User: What surface does this minibinder cover on its target, thymidylate synthase from Lentisphaerota?

Target, possibly a single domain: MELKAKTVIARSPDQESAYLDGEIVMMNVENGNYYNFNEVGTRIWELIEKNPLTIEEIAEKIFEEFEVTREVSLEDTIKFSKKIYEWGLIKVQ

Starting binder: NPFLSEEELEIKEKYEKLKRIIKAIVDKLLEKSDDEEIKKQLREIRKEVEEDLTPEEVDELFDRMMEVIKKYMKKLRQ

Backbone model:
């Protein structure tokens, strides 16, 4: 599946996460794989805690909060979203 | 241990981190769950994770946590 700026993403119901040393550890409950993310990945995960968001909405928040360009923020948010989608941690709506 | 190889130290550090992950997830679920059977199982895991466990025992404890999480999520869907 190709993820784009307008794609809406949400946390999968089949995941669990917890904070470890100020960063998020995410787990795919079906297979038990777990992943630790940096500050930006942690922030992206937090942004979709309560509500689905488009990738561009997420990227705009990352641009506002971190020292990156809008273009880099969007590209990196797409890349990160593809990874966590492939890992079963998010769903596309 | 001063006699551990670099590979053995990496394995030890991996499993110490996995124990911390188990604790973090279990503690979060203990706050979220209202089901006393689920909470009992989480408390047992929480107690056992503090013991001096072999890597195999940590892996088994992680698997038990996964089973409890699956039960928890199934009950939320009821």
């Amino acid at each position: 599946m190709e993820l784009k700026a307008k794609t809406v993403i949400a946390r999968s119901p089949d995941q669990e996460s917890a904070y470890l040393d100020g960063e998020i550890v995410m787990m795919n409950v079906e297979n038990g794989n777990y992943y630790n993310f940096n500050e930006v990945g942690t922030r992206i995960w937090e942004l979709i805690e309560k509500n689905p968001l488009t990738i561009e909405e997420i990227a705009e928040k990352i641009f506002e909060e971190f020292e990156v360009t809008r273009e880099v923020s969007l590209e990196d948010t797409i890349k990160f979203s593809k990874k966590i989608y492939e890992w079963g941690l998010i769903k596309v709506q | 241990n001063p006699f551990l190889s670099e590979e053995e130290l990496e394995i030890k550090e991996k499993y110490e981190k996995l124990k911390r992950i188990i604790k973090a997830i279990v503690d979060k679920l203990l706050e979220k769950s209202d089901d006393e059977e689920i909470k009992k199982q989480l408390r047992e895991i929480r107690k056992e994770v503090e013991e001096d466990l072999t890597p195999e025992e940590v892996d088994e404890l992680f698997d038990r946590m996964m089973e409890v999480i699956k039960k928890y999520m199934k009950k939320l869907r009821q």

Advisor: It covers strands bearing target Leu20, Val25, Met27 and Tyr34, and loops bearing Glu16, Asp21 and Val29. Binder helix 1 lays Leu18, Ile21 and Ile25 on the strands, while its Arg20, Lys28 and Lys32 form salt bridges with the loops. Helix 3 adds Phe62, Met65, Met66, Ile69 and Met73.

All structures here are computed, and each effect on binding is judged from a prediction model's rating of the interface, not measured.

User: What happens with K17I, L18A and A24P?

Advisor: The variant is far inferior to the start by the score, and cannot be placed reliably. Alanine shortens a side chain that rested on target Tyr34, and proline may distort helix 1, but the effects cannot be separated.

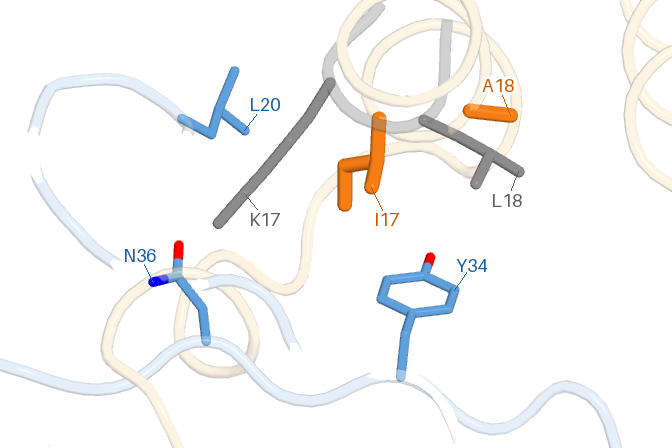
K17I and L18A are overlaid on the earlier pose, with old side chains gray, new ones orange, and target Leu20, Tyr34 and Asn36 blue. Here and below, any dashes link polar atoms that lie close in one sampled model; the text goes by what most predictions agree on, which may be fewer bonds.

User: And I25Y?

Advisor: It is superior by the score and becomes the running best. Isoleucine touched only target Met27. Tyrosine keeps that contact, reaches target Glu16 and Ser17, and hydrogen-bonds to the Glu16 backbone. A ring with a polar tip seems to suit this border between greasy and polar surface.

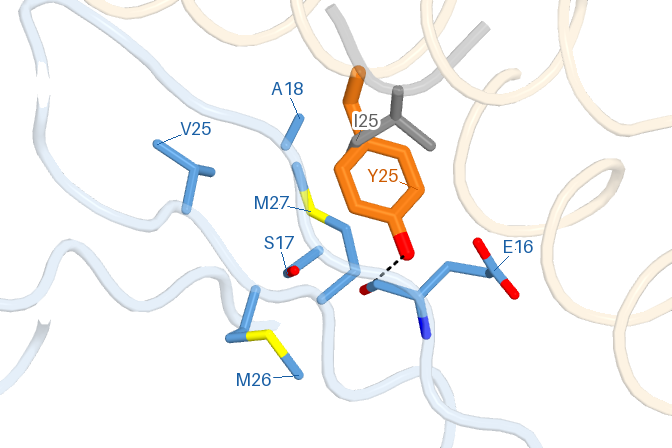
I25Y is shown with target Glu16, Ser17 and Met27.

User: What does M66L do?

Advisor: By the score, it is inferior to the running best. Leucine still meets target Met27, Val29 and Gly32 but misses Asn28, and binder Phe62 loses target Tyr34. The longer, unbranched methionine probably fits this loop more closely.

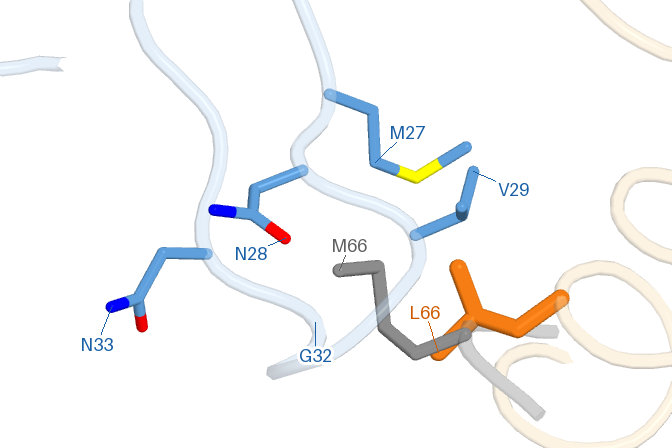
M66L appears beside target Met27, Asn28, Val29 and Gly32.

User: How about K19R, I21M and Y25L?

Advisor: That combination is far inferior by the score, with no dependable placement. Binder Lys19 had no lasting contact, so the likelier causes are losing the tyrosine's hydrogen bond and changing the side chain against target Val25 and Tyr34.

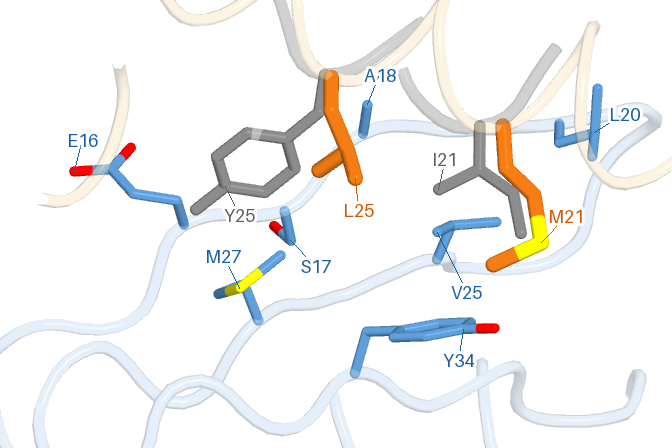
Y25L and I21M are shown with target Glu16, Val25, Met27 and Tyr34.

User: And I21T alone?

Advisor: It is far inferior by the score, and the binder's position becomes uncertain. Threonine is branched like isoleucine but smaller and polar, which suggests that target Val25 and Tyr34 need a fully hydrophobic partner.

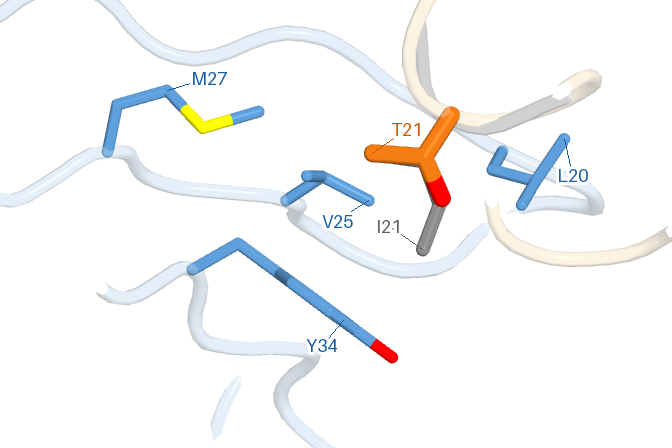
I21T is laid onto the earlier pose near target Val25 and Tyr34.

User: What about Y25V, F62K and M73R?

Advisor: Together they are far inferior by the score. Binder Arg73 gains a salt bridge to target Glu16, and both it and binder Lys62 hydrogen-bond to the target backbone. Valine, however, gives up the tyrosine's contacts and only grazes target Ala18. The new polar bonds apparently cannot make up for two lost rings.

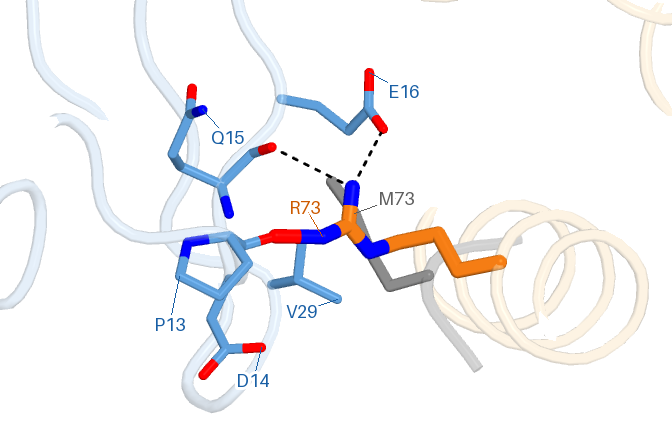
M73R is drawn with target Pro13, Gln15, Glu16 and Val29.

User: How do K70W and L76H fare?

Advisor: The pair is far inferior by the score. Binder Lys70 lay against target Val29, which tryptophan hardly reaches, and histidine loses a faint contact with target Glu16. Binder Arg77 also loses its salt bridge to target Asp14, so the end of helix 3 may sit less well.

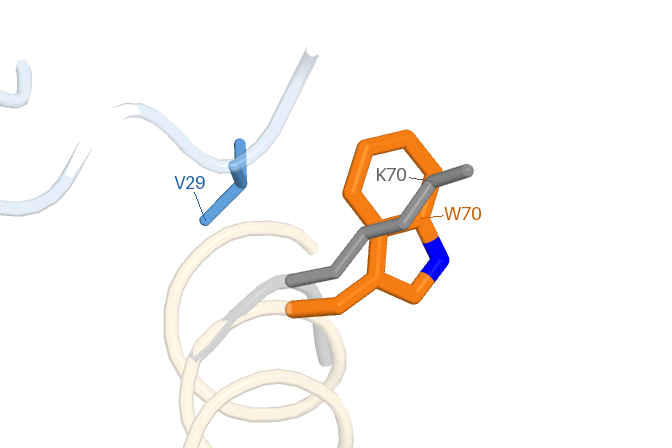
K70W is shown beside target Val29.

User: And K17E with L76D?

Advisor: By the score this is far inferior, and no trustworthy pose emerges. In the running best, binder Lys17 hydrogen-bonds to target Asn36, and binder Leu76 lies near target Glu16. Added negative charge plausibly repels this acidic surface.

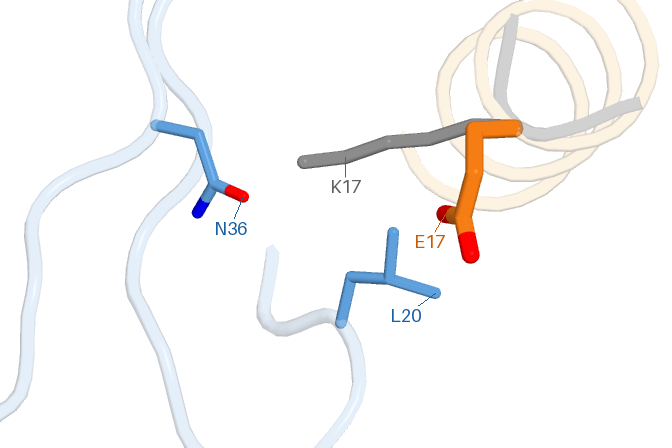
K17E is overlaid on the earlier pose near target Leu20 and Asn36.

User: What comes of I21F and K70R?

Advisor: The result is far inferior by the score. Phenylalanine keeps target Val25 and Tyr34 and adds Met26 and Met27, while arginine trades packing against target Val29 for a backbone hydrogen bond. Binder Tyr25 loses target Ser17, but the contacts do not explain so large a drop.

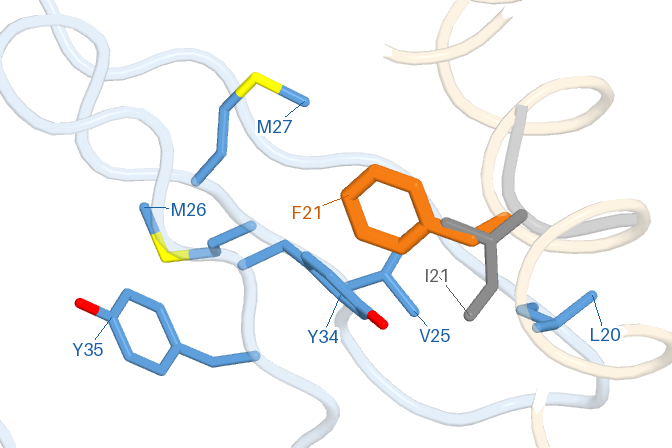
I21F appears with target Val25, Met26, Met27 and Tyr34.

User: What about L29M and R77K?

Advisor: They come out far inferior by the score. Binder Arg77 packed against target Asp14 and formed a salt bridge, whereas lysine scarcely touches it. Methionine loses only a marginal contact with target Glu16, so lysine's shorter reach is the likelier cause.

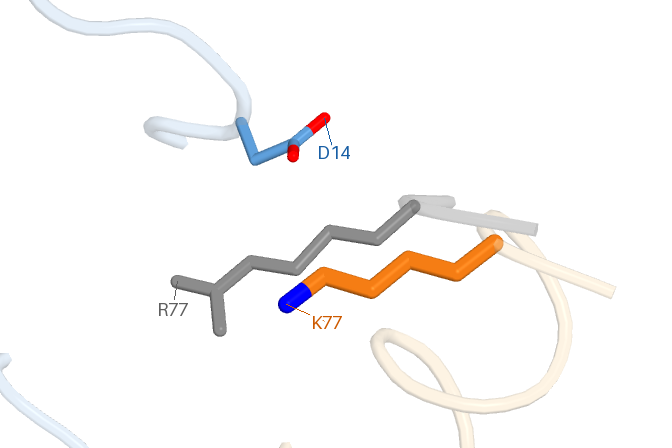
R77K is shown with target Asp14.

User: And Y72E with L76E?

Advisor: This variant is inferior by the score. Binder position 72 no longer rests on target Glu16, and the glutamate at 76 sits close to that same acid, probably repelling it.

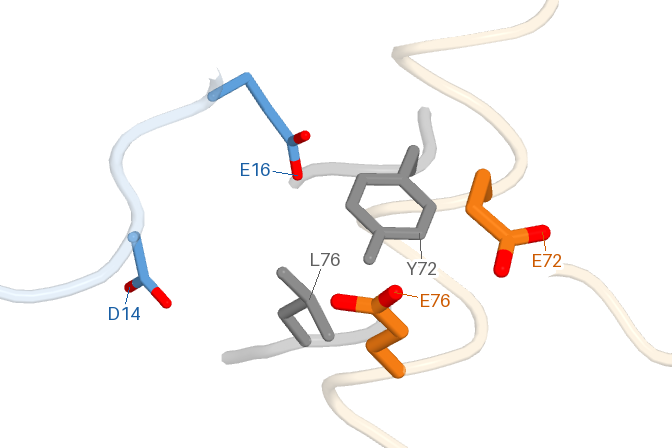
L76E and Y72E are drawn with target Asp14 and Glu16.

User: How do K32L, K70Q and Y72F do?

Advisor: They are far inferior by the score, leaving the binding mode unresolved. Binder Lys32 and Tyr72 bordered target Glu16, and binder Lys70 lay on target Val29. Removing two positive charges near an acidic loop may contribute.

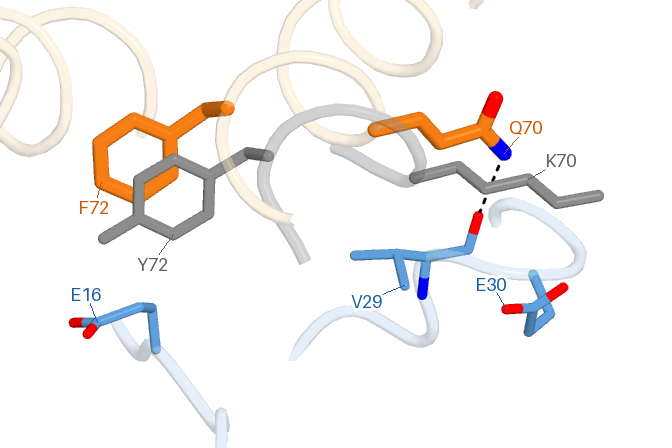
K70Q and Y72F appear with target Glu16, Val29 and Glu30.

User: What about F62W, I69L and M73L?

Advisor: The variant is superior by the score, so all three join Tyr25 in the running best. Tryptophan keeps phenylalanine's packing against target Met27 and Tyr34 and adds a hydrogen bond to the Gly32 backbone, for which phenylalanine's ring has no donor. Binder Leu69 retains target Met27 and Val29, while position 73 shifts from target Glu16 to Gln15 and Val29. No single edit can be credited.

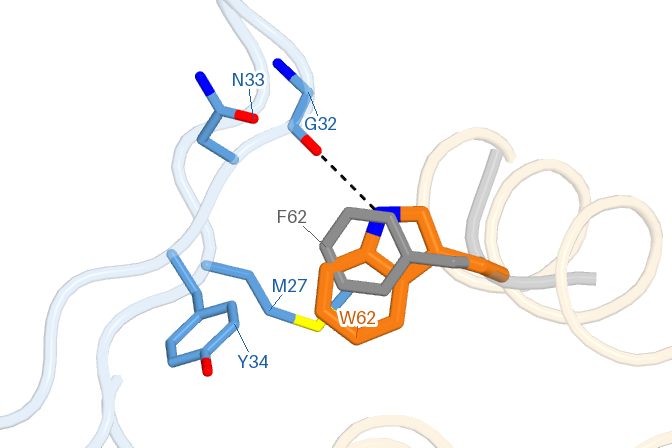
F62W is shown with target Met27, Gly32 and Tyr34.

User: And A24V with E36P?

Advisor: By the score the pair is superior, and both edits carry forward. Alanine only skimmed target Ala18 and Tyr19, whereas the larger valine packs against Ala18, as binder Lys28 now does too. Position 36, in helix 2, has no stable target contact either way. Valine filling a gap is a plausible explanation, though it is not tested alone.

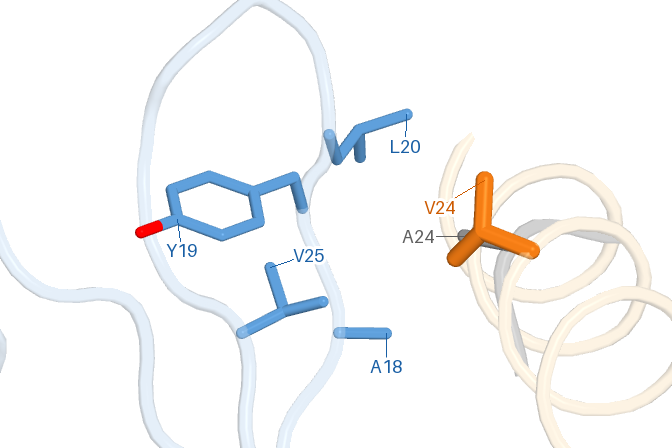
A24V is drawn beside target Ala18 and Tyr19.

User: What do K32G and L73R do?

Advisor: They leave the design inferior by the score. Arginine gains a salt bridge to target Glu16, but the bridges from binder Lys32 and Lys28 disappear, seemingly a poor exchange. Glycine may also loosen helix 1.

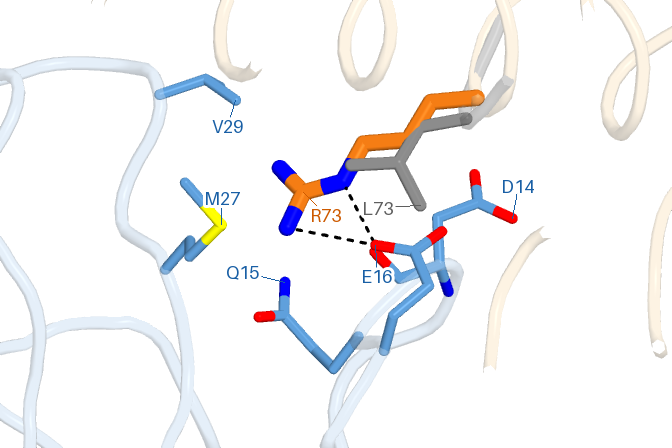
L73R appears with target Gln15, Glu16 and Val29.

User: What about Y25I?

Advisor: The reversal is far inferior by the score. In the running best, tyrosine hydrogen-bonds to the backbones of target Glu16 and Met27. Isoleucine still touches target Ser17, Ala18 and Met27 but makes neither bond, and binder Tyr72 loses target Glu16. This supports a role for Tyr25 as an anchor between loop and strand.

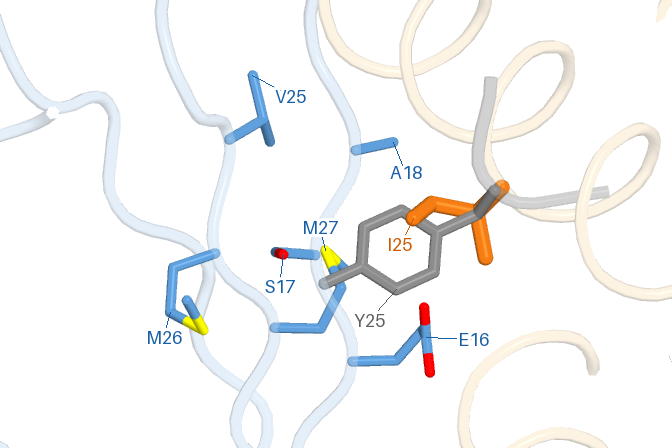
Y25I is shown with target Glu16, Ser17, Ala18 and Met27.

User: And K28R, Y72F and L73A?

Advisor: That set is inferior by the score. Arginine loses lysine's salt bridge to target Glu16 and hydrogen bond to the Ser17 backbone. Phenylalanine lacks the hydroxyl that bonded to target Glu16, and alanine falls short of target Gln15 and Val29. Any of these losses could matter.

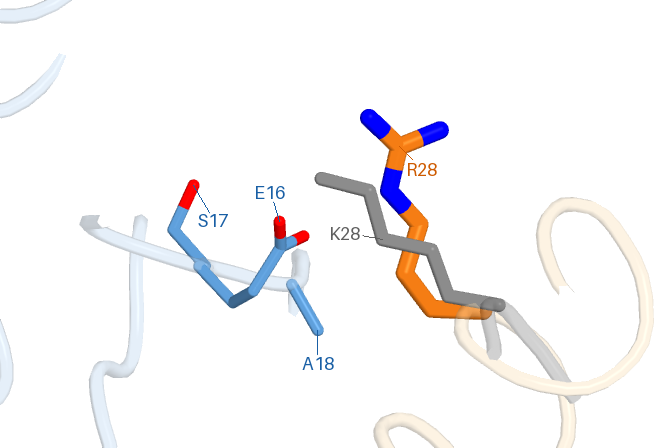
K28R is drawn with target Glu16, Ser17 and Ala18.

User: How does L18Y compare?

Advisor: It is about level by the score, so the running best keeps leucine. Either side chain rests on target Tyr34, and the larger ring finds no new partner. Binder Tyr72 loses its hydrogen bond to target Glu16 at no evident cost.

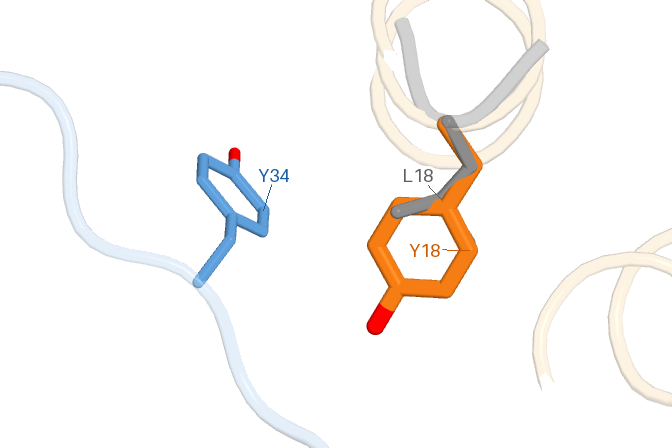
L18Y is shown beside target Tyr34.

User: Which design is best overall?

Advisor: The one carrying A24V, I25Y, E36P, F62W, I69L and M73L. It is far superior to the start by the score, and its interface is predicted with confidence.

Final binder: NPFLSEEELEIKEKYEKLKRIIKVYVDKLLEKSDDPEIKKQLREIRKEVEEDLTPEEVDELWDRMMEVLKKYLKKLRQ

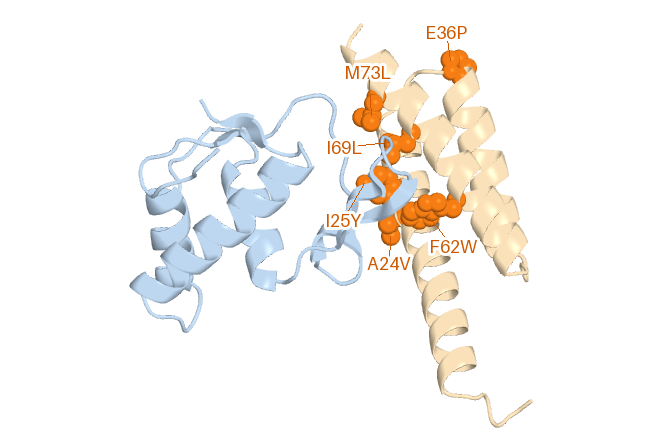
The final complex has the target in pale blue and the binder in pale orange, with side chains that differ from the start as orange spheres.

User: So what does this target want from a binder?

Advisor: The predictions favor hydrophobic cover over target Val25, Met27 and Tyr34, edged with hydrogen bonds to the target backbone. Single edits give the clearest support to binder Tyr25 for its ring and hydroxyl, Ile21 for nonpolar packing, and Met66 for flexible reach. Valine at 24, tryptophan at 62 and leucines at 69 and 73 are supported only in combination, while position 18 accepts leucine or tyrosine.

At the rim, they favor binder Arg20, Lys28, Lys32 and Arg77 facing target Asp21, Glu16 and Asp14, with binder Lys17 and Lys70 retained, though none is tested alone. They argue against a small polar residue at binder position 21, an aliphatic one at 25, and added acids near target Glu16. Even swaps between lysine and arginine deserve caution, since the modelled salt bridges depend on geometry as well as charge.